# Designing a minibinder against VacJ

The surface that the binder covered on VacJ, a protein from Halieaceae, was rich in acidic side chains, with aromatic and aliphatic patches between them. The binder was a 93-residue helical miniprotein.

Target sequence: MLNRDLLIVRLKQPFVDWINDSDPYEDSRHTNLESANKDCAAFLIHDFASENIDDWLEQCYLTLFEEVLEQWYVDESLWPKDRDLKLFKAWCEIEMHGVIIDLVMDPLLDTDFEDI

Starting design: SPGLTEEDKEELRKATRRMAVRVAQVLRRAKRDGRPPAYTRRRIRDIVDFFRAKMPERLLRYIKERQKKALRVLMKHVGPTQQAVLEAVIASI

Here is the predicted structure of the unmutated complex.
């Protein structure tokens, strides 16, 4: 049993609209809501955070928002400018899971990058 | 690496790993969604340039070498089409 909770950030239609509207690479194969959420960002957070998730989110939403924005476009000039909690909730939904089971049981490392 | 502080090495490591994560994400989405190689290459190039631009000038040659190494690691995990994309990006660094 890990001493962490799993937080998943799911994207709502306004975020997906932004992905497509901001795309500087002019790709006609647009992202839709289903495809955008097939491989959501997943975060390990302290297990005590789920006891008061609204309070935790008020403190941490910007970190989550910037992480998921950067996953799509690193160019911050493309990001929405007034990134408050109201906008985060309009663009994203969080999903919490408290039972995480590590079936590998080895340390969580990406050894391919160990020497980089 | 003569002339690098431990802080320099840590900053190089962080920027390189973040770059690699973002490139891996683009590669996964492109494969899943059938994105053209030219689209994928442009996105990856912008990611590489972004993380290199965060480095002070005295570290630019070091970050370039680390970025090439990281992209070669990623090449081990993708098919031939995406290998060609990564090779083209490496050549442009």
């Amino acid at each position: 049993m890990l001493n962490r909770d799993l937080l998943i950030v799911r994207l709502k239609q306004p975020f997906v609209d932004w992905i497509n509207d901001s795309d500087p690479y002019e790709d006609s194969r647009h992202t839709n809501l289903e495809s955008a959420n097939k491989d959501c960002a997943a975060f390990l957070i302290h297990d005590f955070a789920s006891e008061n998730i609204d309070d935790w989110l008020e403190q941490c939403y910007l970190t989550l928002f910037e992480e998921v924005l950067e996953q799509w476009y690193v160019d911050e000039s493309l990001w929405p400018k007034d990134r408050d909690l109201k906008l985060f909730k309009a663009w994203c939904e969080i999903e919490m899971h408290g039972v995480i089971i590590d079936l590998v049981m080895d340390p969580l490392l990406d050894t391919d990058f160990e020497d980089i | 690496s003569p002339g690098l502080t431990e802080e320099d090495k840590e900053e190089l490591r962080k920027a390189t790993r973040r770059m690699a994560v973002r490139v891996a994400q683009v590669l996964r989405r492109a494969k899943r969604d059938g994105r053209p190689p030219a689209y994928t290459r442009r996105r990856i190039r912008d990611i590489v340039d972004f993380f290199r631009a965060k480095m002070p000038e005295r570290l630019l040659r070091y970050i370039k070498e680390r970025q090439k190494k990281a992209l070669r690691v990623l090449m081990k995990h993708v098919g031939p089409t995406q290998q060609a994309v990564l090779e083209a990006v490496i050549a442009s660094i």

Below, target residues are always labelled as such, and all others belong to the binder. At the outset, helix 1 presented arginines to target Asp39, Glu67 and Glu70. Helix 2 lay against target Tyr25 and Val74, and helix 3 against target Phe113 and Ile116.

Each trial edited the best design so far, called the incumbent. All structures and binding effects are computed estimates, which only experiments could confirm.

## Trial 1: Arg29Tyr and Phe51Tyr

The Arg29Tyr and Phe51Tyr variant was predicted to associate less readily than the incumbent. In helix 1, Tyr29 retained the packing on target Trp72 and replaced a hydrogen bond to the backbone of target Gln71 with one to its side chain. In helix 2, Tyr51 bonded to target Glu70, which phenylalanine had only grazed. Arg18 gained a salt bridge, while Arg17 lost its backbone bond to target Phe113. These exchanges left the decline unexplained.

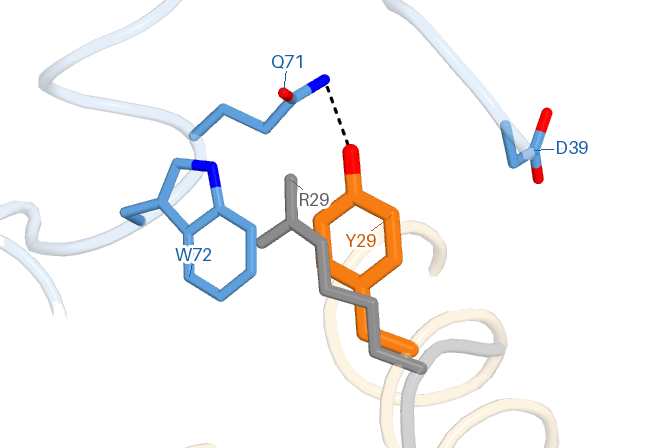
Arg29Tyr near target Gln71 and Trp72, with the old side chain gray, the new one orange and target residues blue. The close-ups each come from a single predicted structure, whose polar contacts are dashed; the description keeps to bonds found in a majority of the models.

## Trial 2: Arg35Leu and Arg43Tyr

With Arg35Leu and Arg43Tyr, the modelled interaction was weakened. Loop residue 35 went from marginal contact to no steady contact. In helix 2, Tyr43 still packed on target Tyr25 and bonded to target Asp23, but lost arginine's contacts with target Tyr73 and the backbone of target Trp72. Removing two positive charges near an acidic surface may also have been costly.

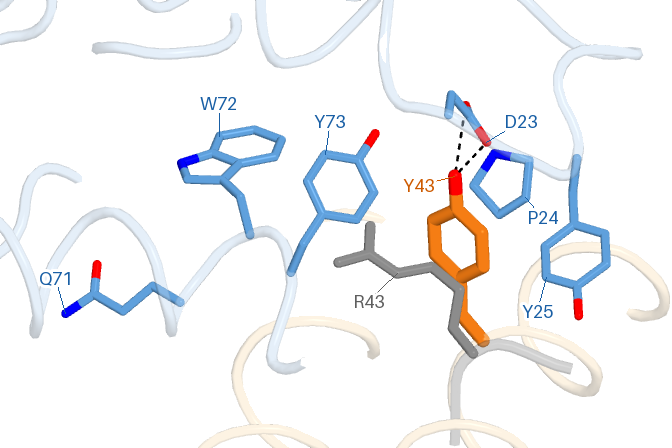
Arg43Tyr beside target Asp23, Tyr25, Trp72 and Tyr73.

## Trial 3: Glu65Ser

The Glu65Ser variant, modelled in complex, appeared a stronger binder and became the incumbent. Neither side chain at this helix 3 position touched the target steadily, so contacts offered no explanation. Shedding a negative charge may have eased long-range repulsion.

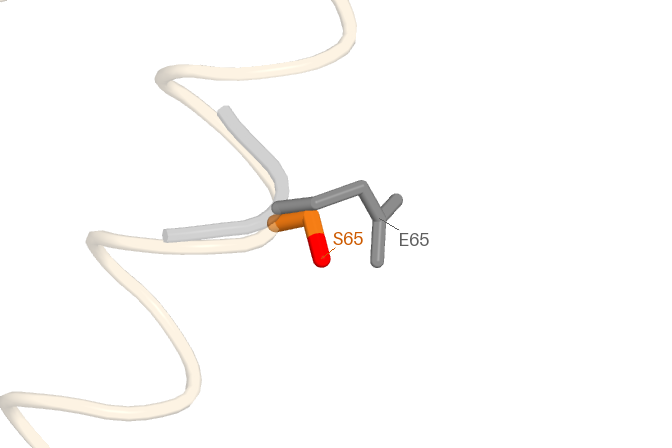
Glu65Ser, with no target residue close enough to draw.

## Trial 4: Arg32Glu and Arg35Leu

With Arg32Glu and Arg35Leu in place, predicted binding was weaker than for the incumbent. Arg32, in helix 1, had bonded to the backbone of target Ser35 and packed on target Lys38; glutamate only brushed that lysine. Leu35 traded a backbone bond to target Arg29 for packing on target His30, and Asp46 stopped packing on target Tyr25. The new carboxylate may have been unwelcome near target Asp39.

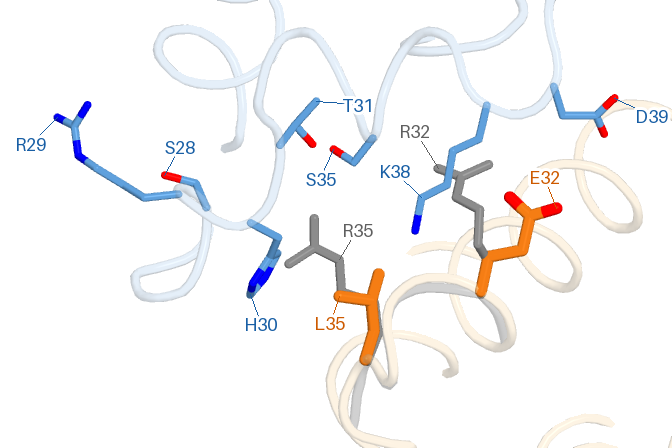
Arg32Glu and Arg35Leu near target Arg29, His30, Ser35, Lys38 and Asp39.

## Trial 5: Asp33Glu and His77Lys

The Asp33Glu and His77Lys variant was predicted to associate more readily, and both edits were carried forward. Aspartate in helix 1 had hardly reached the target, whereas the longer Glu33 hydrogen-bonded to target Thr31. Lys77, in helix 3, gave up histidine's bond to target Asp112 but added positive charge. Salt bridges also appeared from Arg18 to target Glu67 and from Arg35 to target Asp23. Neither edit could be credited alone.

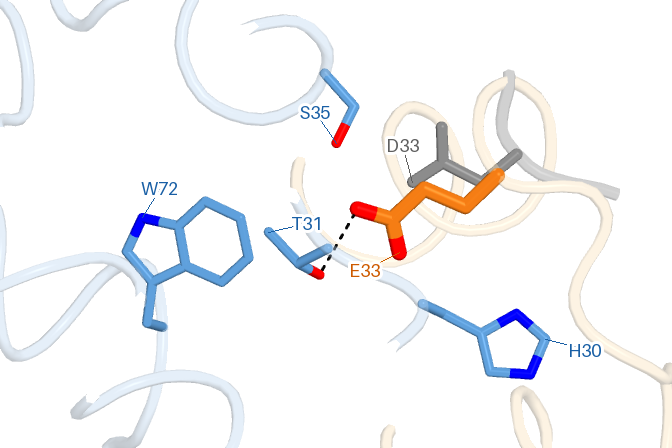
Asp33Glu near target His30, Thr31 and Ser35.

## Trial 6: Ala70Leu

In the Ala70Leu variant, the computed interaction was weakened. Alanine in helix 3 had made no steady contact, and leucine packed on target Phe113. However, Glu33 lost its bond to target Thr31, and Arg35 and Tyr39 both let go of target Asp23. The added bulk may have disturbed how the binder sat.

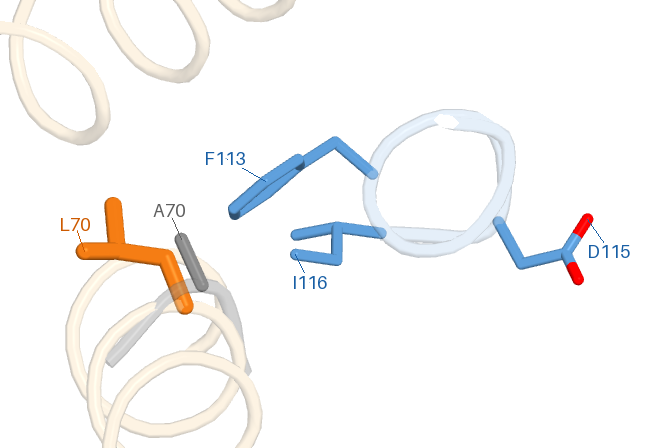
Ala70Leu beside target Phe113 and Ile116.

## Trial 7: Arg28Tyr and Phe51Arg

Modelled with Arg28Tyr and Phe51Arg, the design appeared a far weaker binder. In helix 1, the salt bridge from Arg28 to target Asp39 became mere packing. Arg51 formed a bridge to target Glu70 in place of phenylalanine's packing on target Val74. The links to target Thr31 and Asp23 again vanished. A new ion pair apparently could not offset these losses.

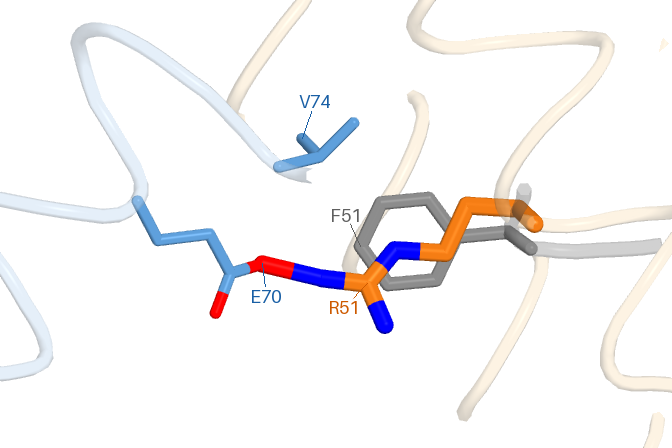
Phe51Arg beside target Glu70 and Val74.

## Trial 8: Arg18Ala and Arg35Lys

With Arg18Ala and Arg35Lys in place, predicted binding fell below the incumbent's. Alanine in helix 1 could not replace Arg18's salt bridges to target Glu67 and Glu70. Lys35 kept its charge but left target Asp23 and His30 for the backbone of target Arg29. The lost ion pairs probably outweighed a new bond from Glu33 to target Ser35.

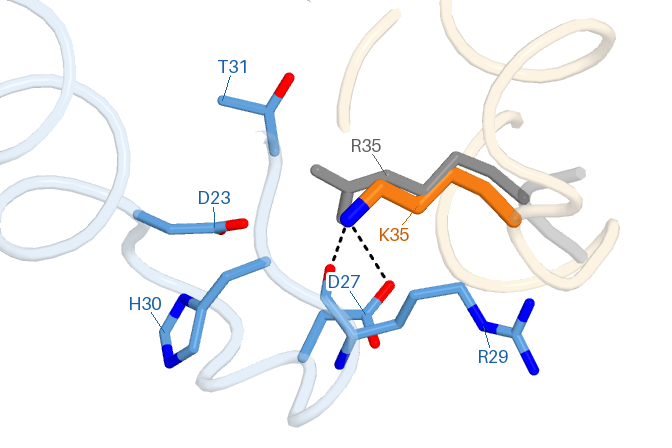
Arg35Lys near target Asp23, Arg29 and His30.

## Trial 9: Glu33Asn and Phe50Ile

The Glu33Asn and Phe50Ile variant was predicted to associate about as readily as the incumbent, which was retained. Asn33 lost the bond to target Thr31, and its backbone bonded to target Arg29. Ile50, in helix 2, preserved the packing on target Val74 and added target Asp75. Arg35 and Tyr39 released target Asp23, but Lys54 bridged to target Glu70 and Glu76. Gains and losses seemed to cancel.

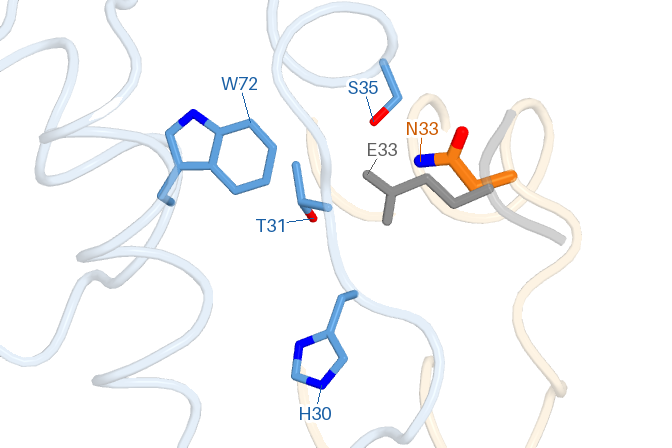
Glu33Asn near target His30, Thr31 and Ser35.

## Trial 10: Arg22His and Ala70His

With Arg22His and Ala70His, the modelled interaction was greatly weakened. Arg22, in helix 1, had formed salt bridges with target Glu67 and Glu70. Histidine, shorter and mostly neutral, kept some packing but made only a hydrogen bond to the latter. His70 packed on target Phe113 and Ile116, though its bulk, like leucine's, may have been a liability.

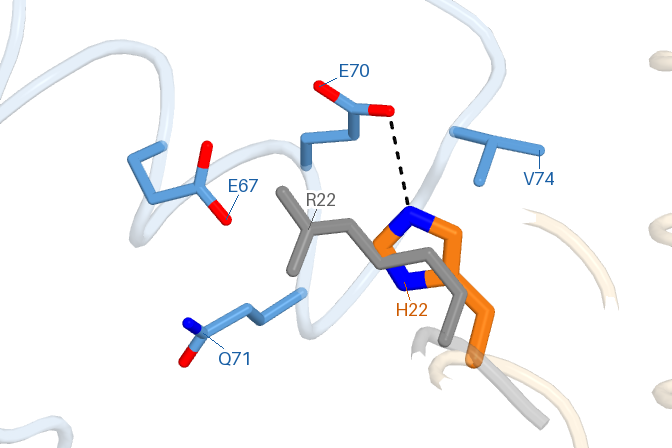
Arg22His among target Glu67, Glu70, Gln71 and Val74.

## Trial 11: Arg43Phe

The modelled Arg43Phe variant appeared a far weaker binder. Phenylalanine packed on target Tyr73 but left target Tyr25 and could not hydrogen-bond to the backbone of target Trp72. The binder shifted, and Arg18, Arg22 and Phe51 each lost a contact. Since tyrosine had also forfeited that backbone bond, arginine's flexible, charged donor group probably helped anchor helix 2.

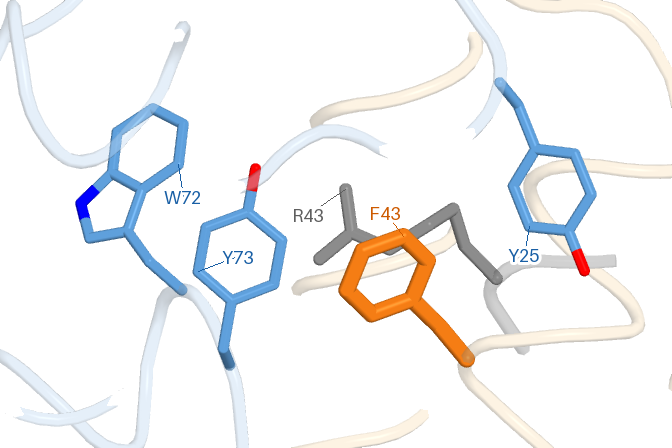
Arg43Phe beside target Tyr25, Trp72 and Tyr73.

## Trial 12: Arg32Ile and Ala53Gly

With Arg32Ile and Ala53Gly in place, predicted binding was stronger, and this variant became the incumbent. Ile32 kept the packing on target Lys38 while surrendering a salt bridge that Arg32 had by then formed with target Asp39. Position 53, in helix 2, made no steady contact before or after. Arg42 gained a backbone bond to target Tyr25, while Arg29, Tyr39 and Phe51 each lost a contact. Isoleucine may have suited the lysine's hydrocarbon stem, but the contacts did not clearly explain the gain.

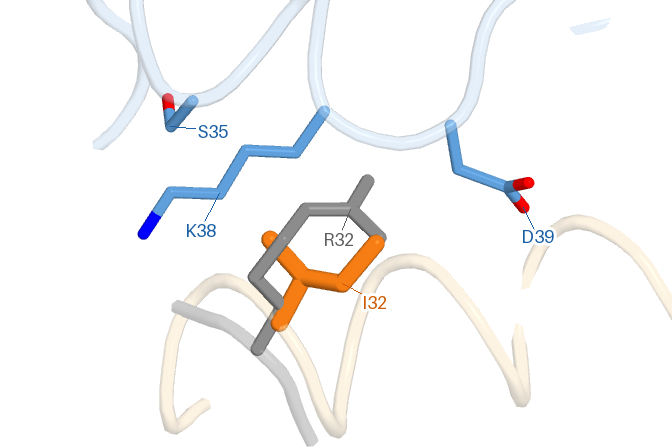
Arg32Ile near target Ser35, Lys38 and Asp39.

## Trial 13: Ile47Trp

The Ile47Trp variant was predicted to associate far less readily than the incumbent. Isoleucine in helix 2 had only skimmed target Val74, whereas tryptophan packed on both it and target Glu70. In helix 3, Arg66 lost its backbone bond to target Ile116. The large ring may have crowded the interface.

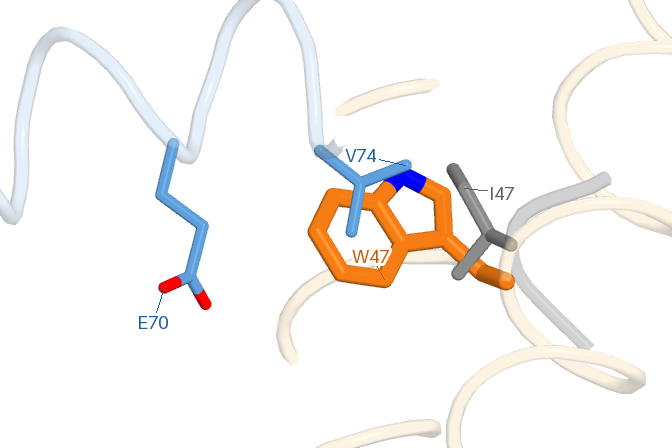
Ile47Trp beside target Glu70 and Val74.

## Trial 14: Arg22Gln and Arg42His

With Arg22Gln and Arg42His, the computed interaction was greatly weakened. Gln22 bonded to the backbone of target Gln71 but lost both glutamate salt bridges. His42, in helix 2, still packed on target Tyr25 without bonding to its backbone. Thr16, Arg35 and Val73 also shed contacts. As with histidine at position 22, a neutral donor seemed a poor substitute for arginine.

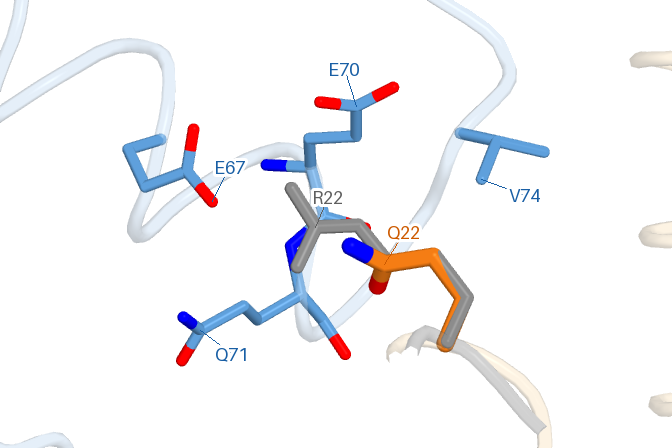
Arg22Gln among target Glu67, Glu70, Gln71 and Val74.

## Trial 15: Arg18Phe and Glu33Gln

Modelled with Arg18Phe and Glu33Gln, the design appeared a much weaker binder. Phe18 lost the salt bridge to target Glu70 and found no steady partner. Gln33 kept the hydrogen bond to target Thr31, though not the packing. Arg22 and Arg29 each regained a contact. The missing ion pair was the likelier cause, consistent with the alanine variant.

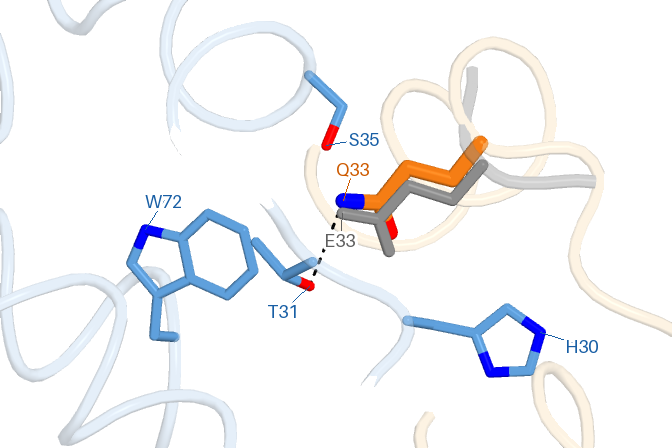
Glu33Gln near target His30, Thr31 and Ser35.

## Trial 16: Arg28Thr and Arg42Tyr

With Arg28Thr and Arg42Tyr in place, predicted binding was far weaker. The variant could not be placed reliably on the target, so its contacts were unknown. The edits removed the arginines that had held target Asp39 and the backbone of target Tyr25, and either loss could have mattered.

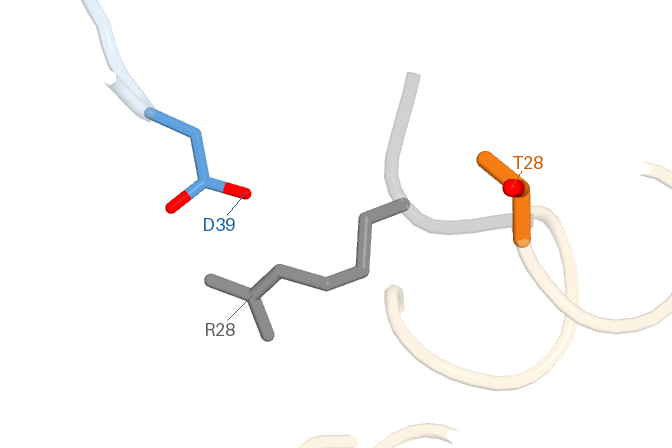
Arg28Thr near target Asp39, with the variant laid onto the earlier design's pose.

## Trial 17: Arg35Leu and Ile47Leu

The Arg35Leu and Ile47Leu variant was predicted to associate far less readily than the incumbent. Arg35 had by then bridged target Asp23 and Glu26, bonded to target Thr31 and packed on target His30. Leucine merely grazed target Arg29. Leu47 and Phe51 gained packing on target Val74, while Arg42 lost its backbone bond. The vanished polar network was the most plausible cost.

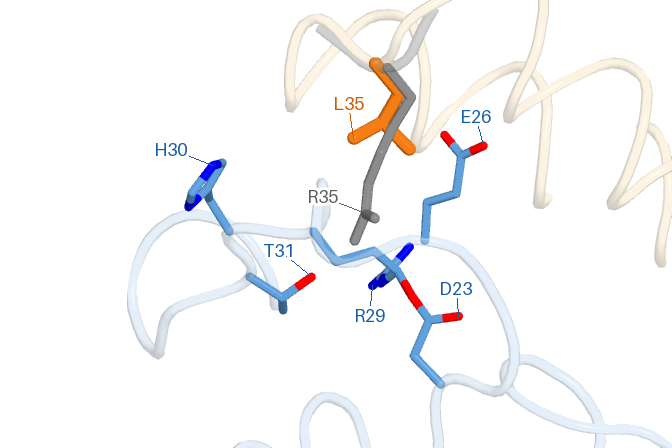
Arg35Leu near target Asp23, Glu26, Arg29, His30 and Thr31.

## What the target wants from a binder

The best design came from trial 12 and carried Arg32Ile, Asp33Glu, Ala53Gly, Glu65Ser and His77Lys. It was predicted to bind far better than the start, with a confidently modelled interface.

Final design: SPGLTEEDKEELRKATRRMAVRVAQVLRRAKIEGRPPAYTRRRIRDIVDFFRGKMPERLLRYIKSRQKKALRVLMKKVGPTQQAVLEAVIASI

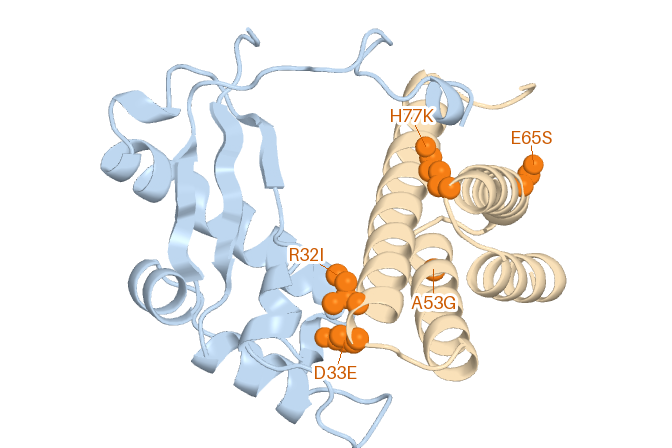
The final complex, with the target pale blue, the binder pale orange and side chains that differ from the start as orange spheres.

The predictions favored long, positive side chains facing the target's carboxylates: Arg18 and Arg22 at the target Glu67 and Glu70 pair, Arg28 at target Asp39, and Arg35 at target Asp23 and Glu26. Arg42 and Arg43 combined packing on target Tyr25 with hydrogen bonds to the target backbone. Of these six, only Arg43 was tested alone.

Elsewhere, the models accommodated nonpolar side chains: Ile32 on target Lys38, phenylalanine or isoleucine at position 50 on target Val74, and Ala20, Ala70, Val73 and Leu74 around target Phe113. Position 33 reached target Thr31 with a long polar side chain, and position 65 did better as serine than as glutamate.

The predictions argued against neutralizing those six arginines, placing an acid at position 32, or enlarging positions 47 and 70. Extra packing was not enough when polar contacts were lost elsewhere.